The target was an antibiotic biosynthesis monooxygenase from Sphingomonadales. Its binding site was a glutamate-rich surface formed mainly by loops, with parts of the adjoining helices and strands, and the binder was a nanobody of 122 residues. Every structure here was modeled, and every binding outcome was a prediction drawn from those models, not a measurement.

Target sequence: MLIIEGWLKLATGEFDKVVDAARTMVAETVKEEGCLTYAFSRDINDPDLIRIAERWETAEALAAHGQSAHMAAFNKAMGGVKREGAELWLYSGEAVRRIM

Starting nanobody: EVQVVESGGGLVQPGGSLRLSCAASGFSEPFSAYSVGWYRQAPGNQHERVAIIYSSGITIYPDSVKGRFTISRDNAKNTGYLQMNSLKSEDTAVYYCATRHKASKDPGDRYWGQGTQVTVSS

Residues are numbered sequentially along each chain, not by an antibody scheme. In the starting nanobody's CDR2 loop, Y54 lay against target E33 and E57 and hydrogen-bonded to E57 and T58. Binder S55 hydrogen-bonded to E33, while binder I60 rested on target T58 and E60.

In CDR3, R100 and R110 formed salt bridges with target E57, K102 leaned on target E33, and P107 touched target L36. Binder K105 also lay along L36 and hydrogen-bonded to the target backbone at V30 and C35.

## Mutant 1: Y54F

With Y54F in CDR2, the nanobody was predicted to bind far worse than the starting design, which was retained. Phenylalanine kept the ring but lacked the hydroxyl that suited hydrogen bonding to target E57 and T58. The mutant could not be placed reliably on the target, suggesting that this small polar group helped anchor it.

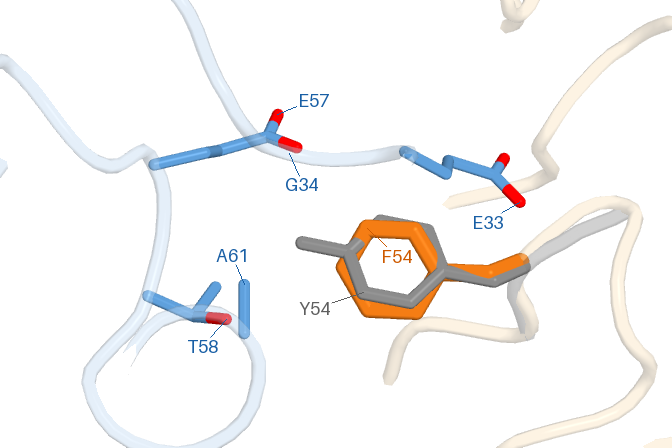
Y54F is overlaid on the earlier pose, with the old side chain gray, the new one orange, and target residues including E33, E57 and T58 blue. Only one of the repeated predictions is pictured each time, with dashes for its possible hydrogen bonds; a bond that most other predictions lack is treated as absent in the text.

## Mutant 2: S55R and K105M

Pairing S55R in CDR2 with K105M in CDR3 gave a mutant predicted to bind far worse than the start. No dependable pose emerged. Arginine may have been too large for serine's place beside target E33, and methionine could not supply lysine's hydrogen bonds to the backbone of target V30 and C35. Either swap could have been responsible, and neither was kept.

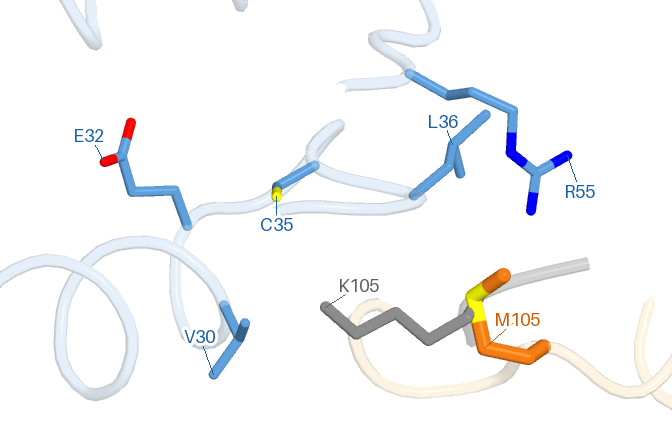
K105M is overlaid on the earlier pose near target V30, C35 and L36.

## Mutant 3: I58M

The CDR2 mutant I58M was predicted to bind better than the start and became the best design so far. Isoleucine had made no lasting contact with the target, whereas methionine settled against target E60. Its longer, more flexible side chain probably reached a surface that the branched isoleucine could not. Even a charged glutamate offers methylene groups for such packing.

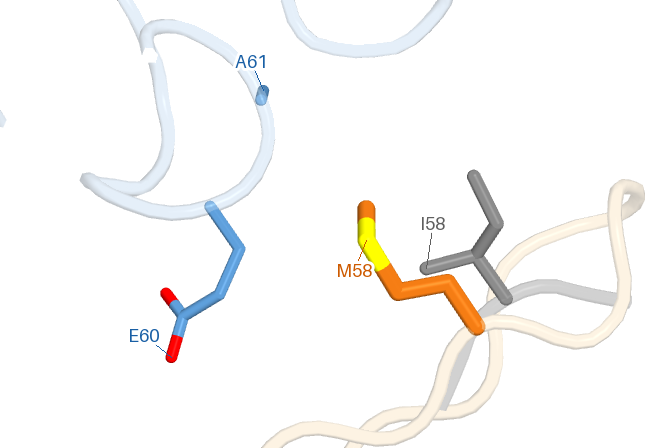
I58M is shown beside target E60 and A61.

## Mutant 4: S55T and S56K

Adding S55T and S56K in CDR2 produced a nanobody predicted to bind better, and both swaps joined M58 in the best design so far. Threonine preserved serine's backbone and side-chain hydrogen bonds to target E33 and also nestled against it, presumably through its extra methyl group. Binder position 56 only grazed E33 before and after, although a positive charge may have suited the acidic surroundings. Elsewhere, binder K105 lost some packing with target V30. The gain could not be assigned to either swap alone.

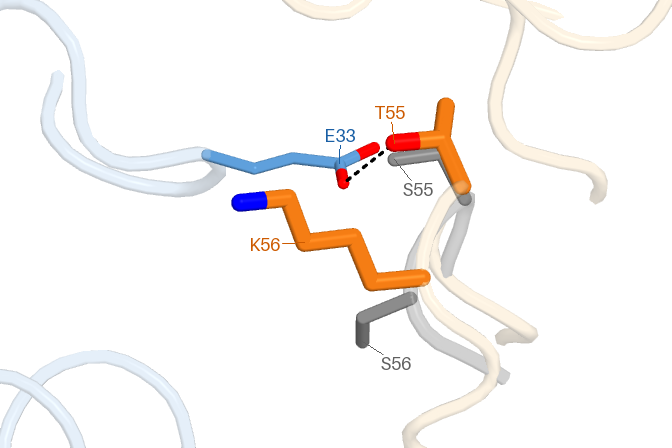
S55T and S56K are shown with target E33.

## Mutant 5: Y54A

Y54A was predicted to bind far worse than the best design so far and was dropped. In that design, the tyrosine lay against target E33, E57 and A61 while hydrogen-bonding to E57 and T58. Alanine removed both ring and hydroxyl, which likely explained why no trustworthy arrangement of the complex was found.

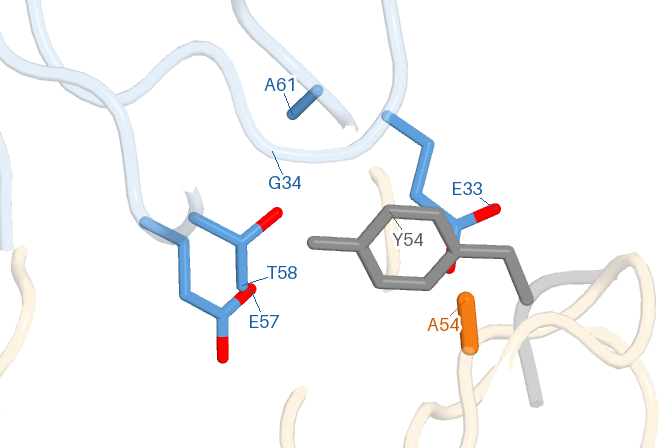
Y54A is shown among target E33, G34, E57, T58 and A61.

## Mutant 6: E29D

After the CDR1 swap E29D, the nanobody was predicted to bind about as well as before. Neither glutamate nor aspartate engaged the target consistently, so shortening the side chain while keeping its charge apparently mattered little. The best design so far kept E29.

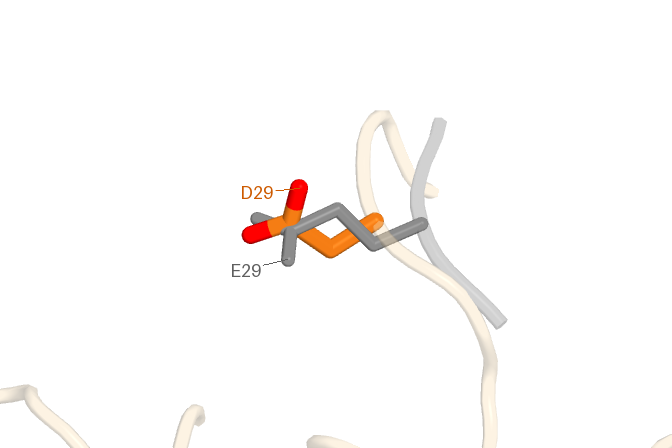
E29D is shown with no target residue near enough to draw.

## Mutant 7: Y54K

The Y54K mutant was predicted to bind far worse, so tyrosine stayed. A lysine might seem a natural partner for target E33 and E57, but the model gave no reliable binding position. Opposite charge seemed a poor substitute for a flat ring holding a hydroxyl toward target E57 and T58.

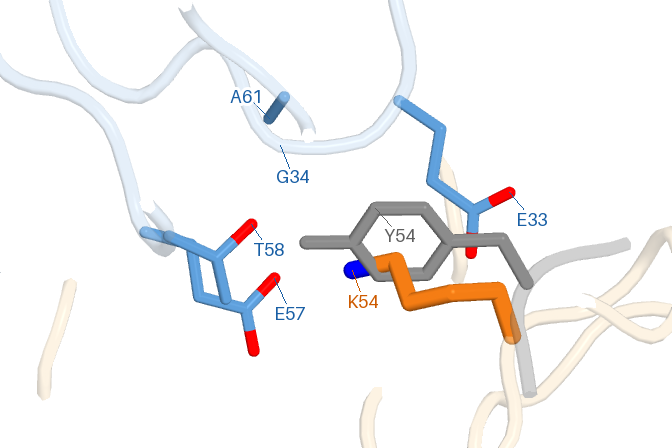
Y54K appears with target residues including E33, E57 and T58.

## Mutant 8: T55R

On its own, T55R left the nanobody predicted to bind far worse, and it was discarded. Threonine had fitted closely against target E33 and hydrogen-bonded to it, while the arginine mutant had no convincing pose. The position probably lacked room for so long a side chain, which may also have contributed to the outcome of mutant 2.

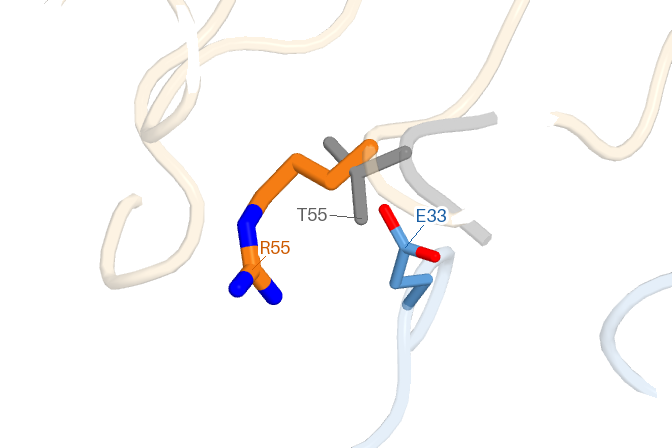
T55R is shown next to target E33.

## Mutant 9: Y54H

Y54H was predicted to bind far worse than the best design so far and was not kept. Histidine still rested on target E33, but lost tyrosine's packing with E57 and A61 and its hydrogen bonds to E57 and T58. Although aromatic and polar, it was probably too short to span this part of the site.

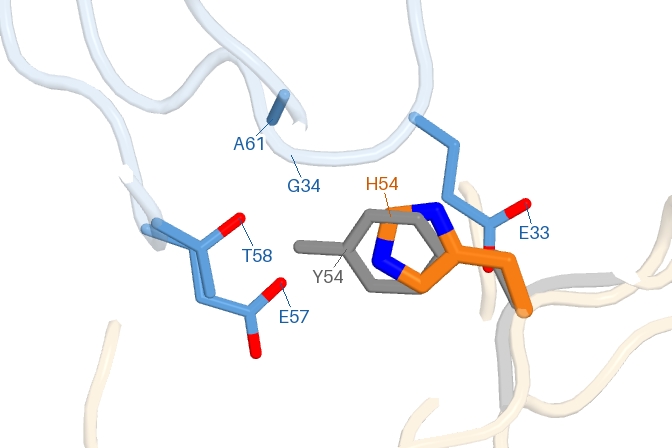
Y54H is drawn with target E33, G34, E57, T58 and A61.

## Mutant 10: G108L

With G108L in CDR3, the nanobody was predicted to bind better. Glycine had made no stable contact, but leucine lay against target A95, and the neighboring binder P107 now touched A95 too. The added nonpolar contact plausibly extended the interface onto this target loop. The best design so far now carried T55, K56, M58 and L108.

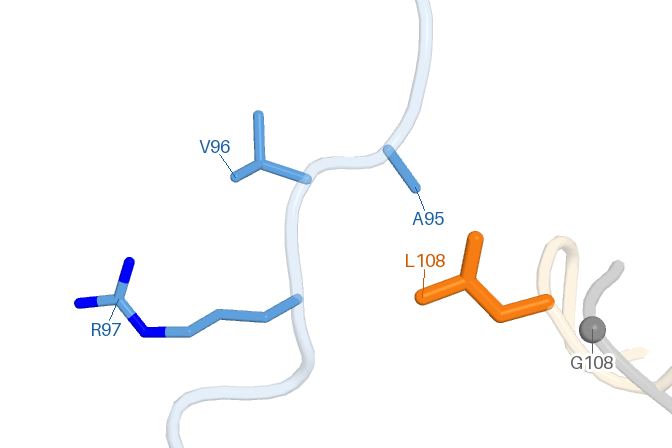
G108L is shown near target A95, V96 and R97.

## Mutant 11: K105I and R110K

Together, the CDR3 swaps K105I and R110K yielded a mutant predicted to bind far worse, and both were rejected. Isoleucine still touched target L36 but lost the hydrogen bonds to the backbone of V30 and C35. At binder position 110, lysine kept the positive charge yet only brushed target E57, where the longer arginine had formed a salt bridge. Binder R100 gained packing with E57, and binder Y54 lost contact with target A61. Either lost polar interaction could have accounted for the decline.

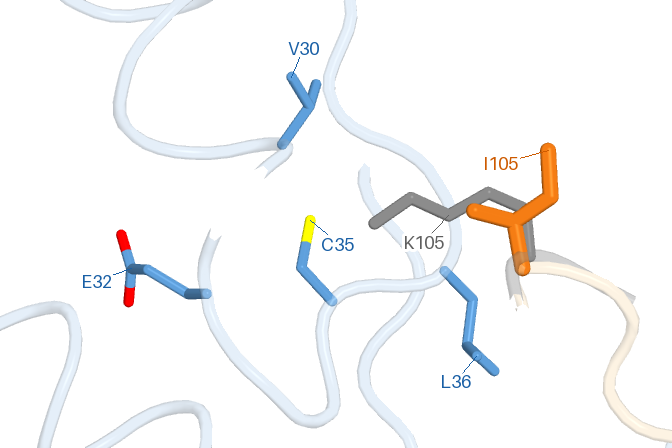
K105I is shown with target V30, E32, C35 and L36.

## Mutant 12: I60K

The CDR2 mutant I60K was predicted to bind far worse, so isoleucine remained. It had covered target T58 and E60, whereas lysine touched only E60 and formed no salt bridge with it. Binder Y54 also lost its contact with target A61. Compact nonpolar packing appeared to matter more here than complementary charge.

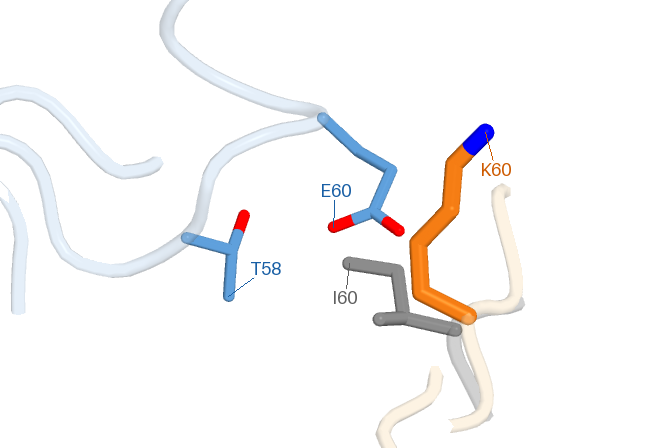
I60K appears beside target T58 and E60.

## Mutant 13: T55D and L108R

Carrying T55D and L108R, the next mutant was predicted to bind far worse and was set aside. Aspartate replaced threonine's hydrogen bonds with a negative charge close to target E33, a likely source of repulsion. Arginine gave up leucine's packing on target A95 and merely skimmed A95 through R98.

Other CDR2 contacts shifted as well. Binder Y54 gained target G34 but lost A61 and its hydrogen bond to T58, and binder M58 lost target E60. New hydrogen bonds from binder K56 to target K31 and E33 evidently did not compensate. The effects of the two swaps could not be separated.

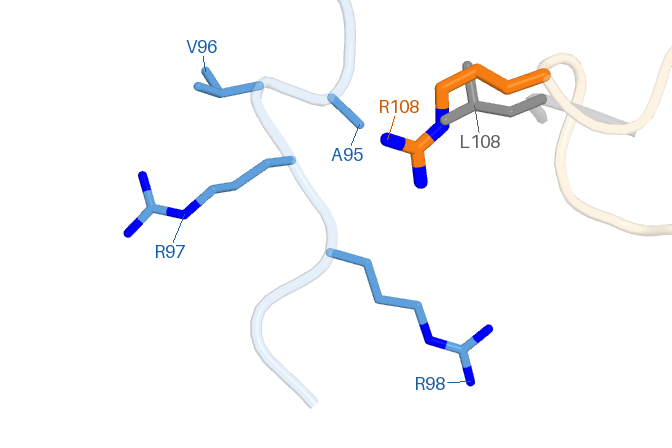
L108R is shown with target A95, V96, R97 and R98.

## Mutant 14: S104T and K105I

S104T with K105I, both in CDR3, was predicted to bind far worse, and neither swap advanced. Binder position 104 stayed in only glancing contact with target C35 and L36. Isoleucine again kept L36 but lost the hydrogen bonds to the target backbone, and binder Y54 parted from target A61. The contacts pointed to the missing lysine as the likelier cause, though this pair did not isolate it.

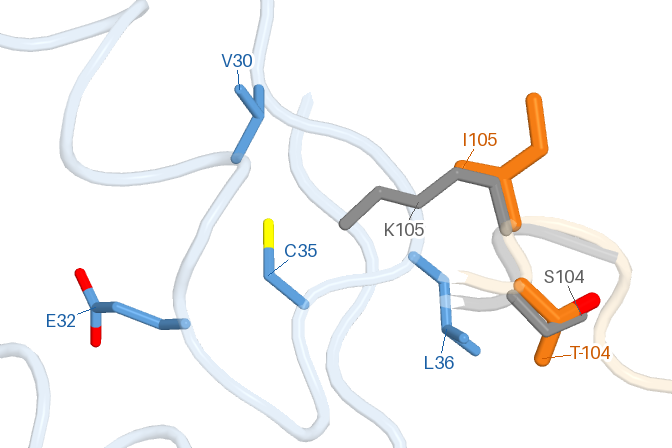
S104T and K105I are drawn near target V30, E32, C35 and L36.

## Mutant 15: T55S and M58I

When T55S and M58I restored two starting residues, the nanobody was predicted to bind worse, so T55 and M58 stayed. Serine held the hydrogen bonds to target E33 without threonine's packing, isoleucine no longer reached target E60, and binder Y54 lost target A61. Since K56 and L108 were still present, the result supported the joint value of T55 and M58. The surviving hydrogen bonds may have limited the decline.

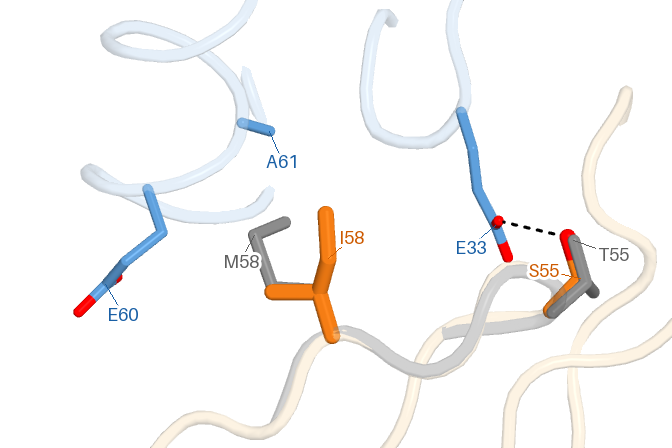
T55S and M58I are shown with target E33, E60 and A61.

## Mutant 16: I60R and L108R

The mutant combining I60R and L108R was predicted to bind far worse and was not retained. Long, charged side chains replaced the isoleucine on target T58 and E60 and the leucine on target A95. The resulting pose was too uncertain to reveal new contacts. A loss of nonpolar packing would fit mutants 12 and 13, but each swap's share remained unknown.

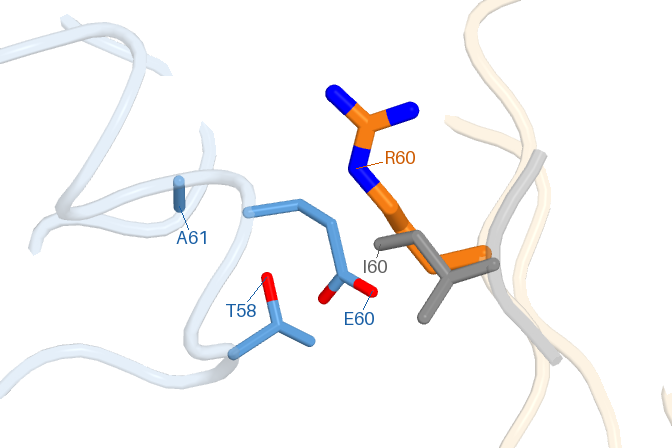
I60R is shown near target T58, E60 and A61.

## Mutant 17: K105W

K105W alone was predicted to bind far worse, and lysine was kept. Tryptophan made only faint contact with target L36, R55 and R98, and the hydrogen bonds to V30 and C35 disappeared. Binder Y54 also lost target A61. There were gains elsewhere: binder D106 formed a salt bridge with target R98, P107 met target M1, and R100 leaned on target E57. These apparently could not replace a slender side chain delivering its amino group to backbone carbonyls.

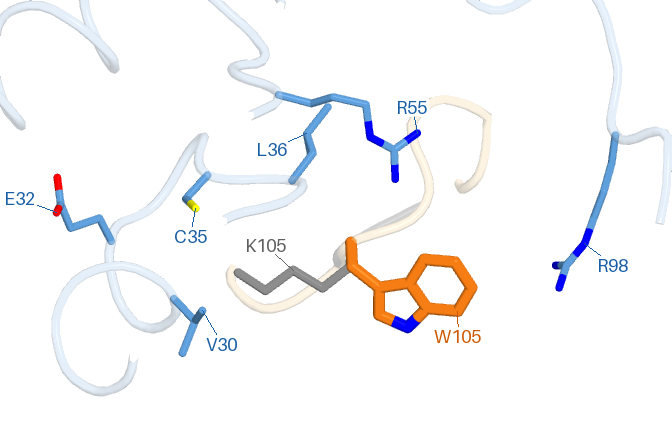
K105W appears with target residues including V30, C35, L36, R55 and R98.

## Mutant 18: I52Y and Y54G

With I52Y and Y54G in CDR2, the nanobody was predicted to bind far worse, leaving the best design so far unchanged. Binder I52 had only skirted target E57 and T58, while Y54 had hydrogen-bonded to both. No credible pose was found, suggesting that a nearby tyrosine could not stand in for Y54, although the added bulk at position 52 may have done harm of its own.

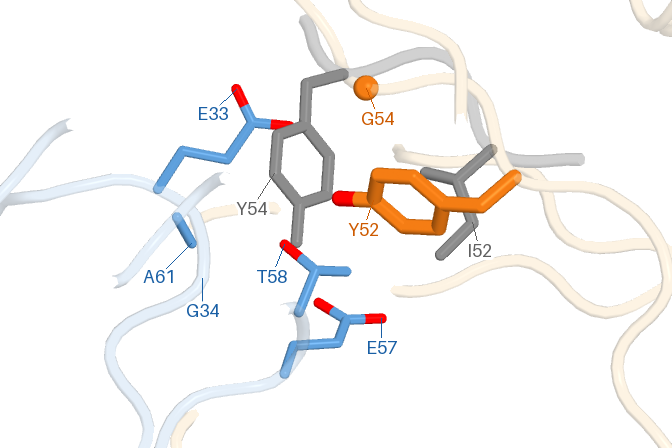
I52Y and Y54G are shown with target E33, G34, E57, T58 and A61.

## What the predictions favored

The best design overall was mutant 10, carrying S55T, S56K, I58M and G108L. It was predicted to bind far better than the starting nanobody, and its interface was modeled with confidence.

Final nanobody: EVQVVESGGGLVQPGGSLRLSCAASGFSEPFSAYSVGWYRQAPGNQHERVAIIYTKGMTIYPDSVKGRFTISRDNAKNTGYLQMNSLKSEDTAVYYCATRHKASKDPLDRYWGQGTQVTVSS

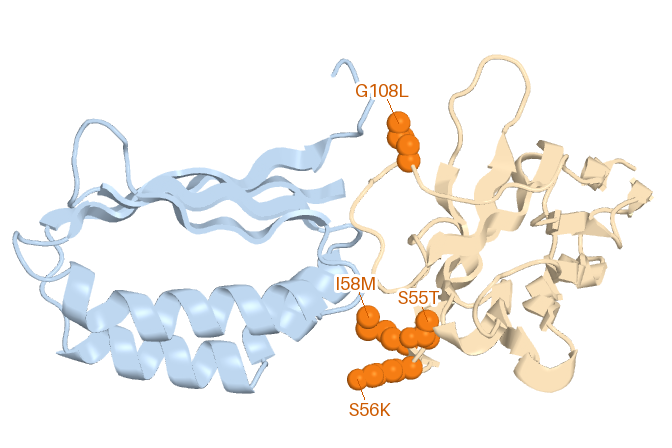
The final complex is shown with the target pale blue, the binder pale orange, and side chains that differ from the start as orange spheres.

The predictions favored a binder that kept its closely fitted polar anchors. Position 54 called for tyrosine, with its ring against target E33, E57 and A61 and its hydrogen bonds to E57 and T58. Position 55 suited a small hydroxyl-bearing residue beside target E33, with threonine adding packing. Position 105 called for lysine reaching the target backbone at V30 and C35. The best design also retained the salt bridges from binder R100 and R110 to target E57, although neither arginine was tested alone.

Around those anchors, the predictions favored nonpolar side chains: methionine at 58 against target E60, isoleucine at 60 across target T58 and E60, and leucine at 108 on target A95. They disfavored replacing binder Y54 or K105, and every mutant with a charged residue at 55, 60 or 108 fared poorly, though charge at 108 was only tried alongside other swaps. Even on this acidic site, the models argued against adding positive charge at the expense of an existing hydrogen bond or a snug nonpolar contact.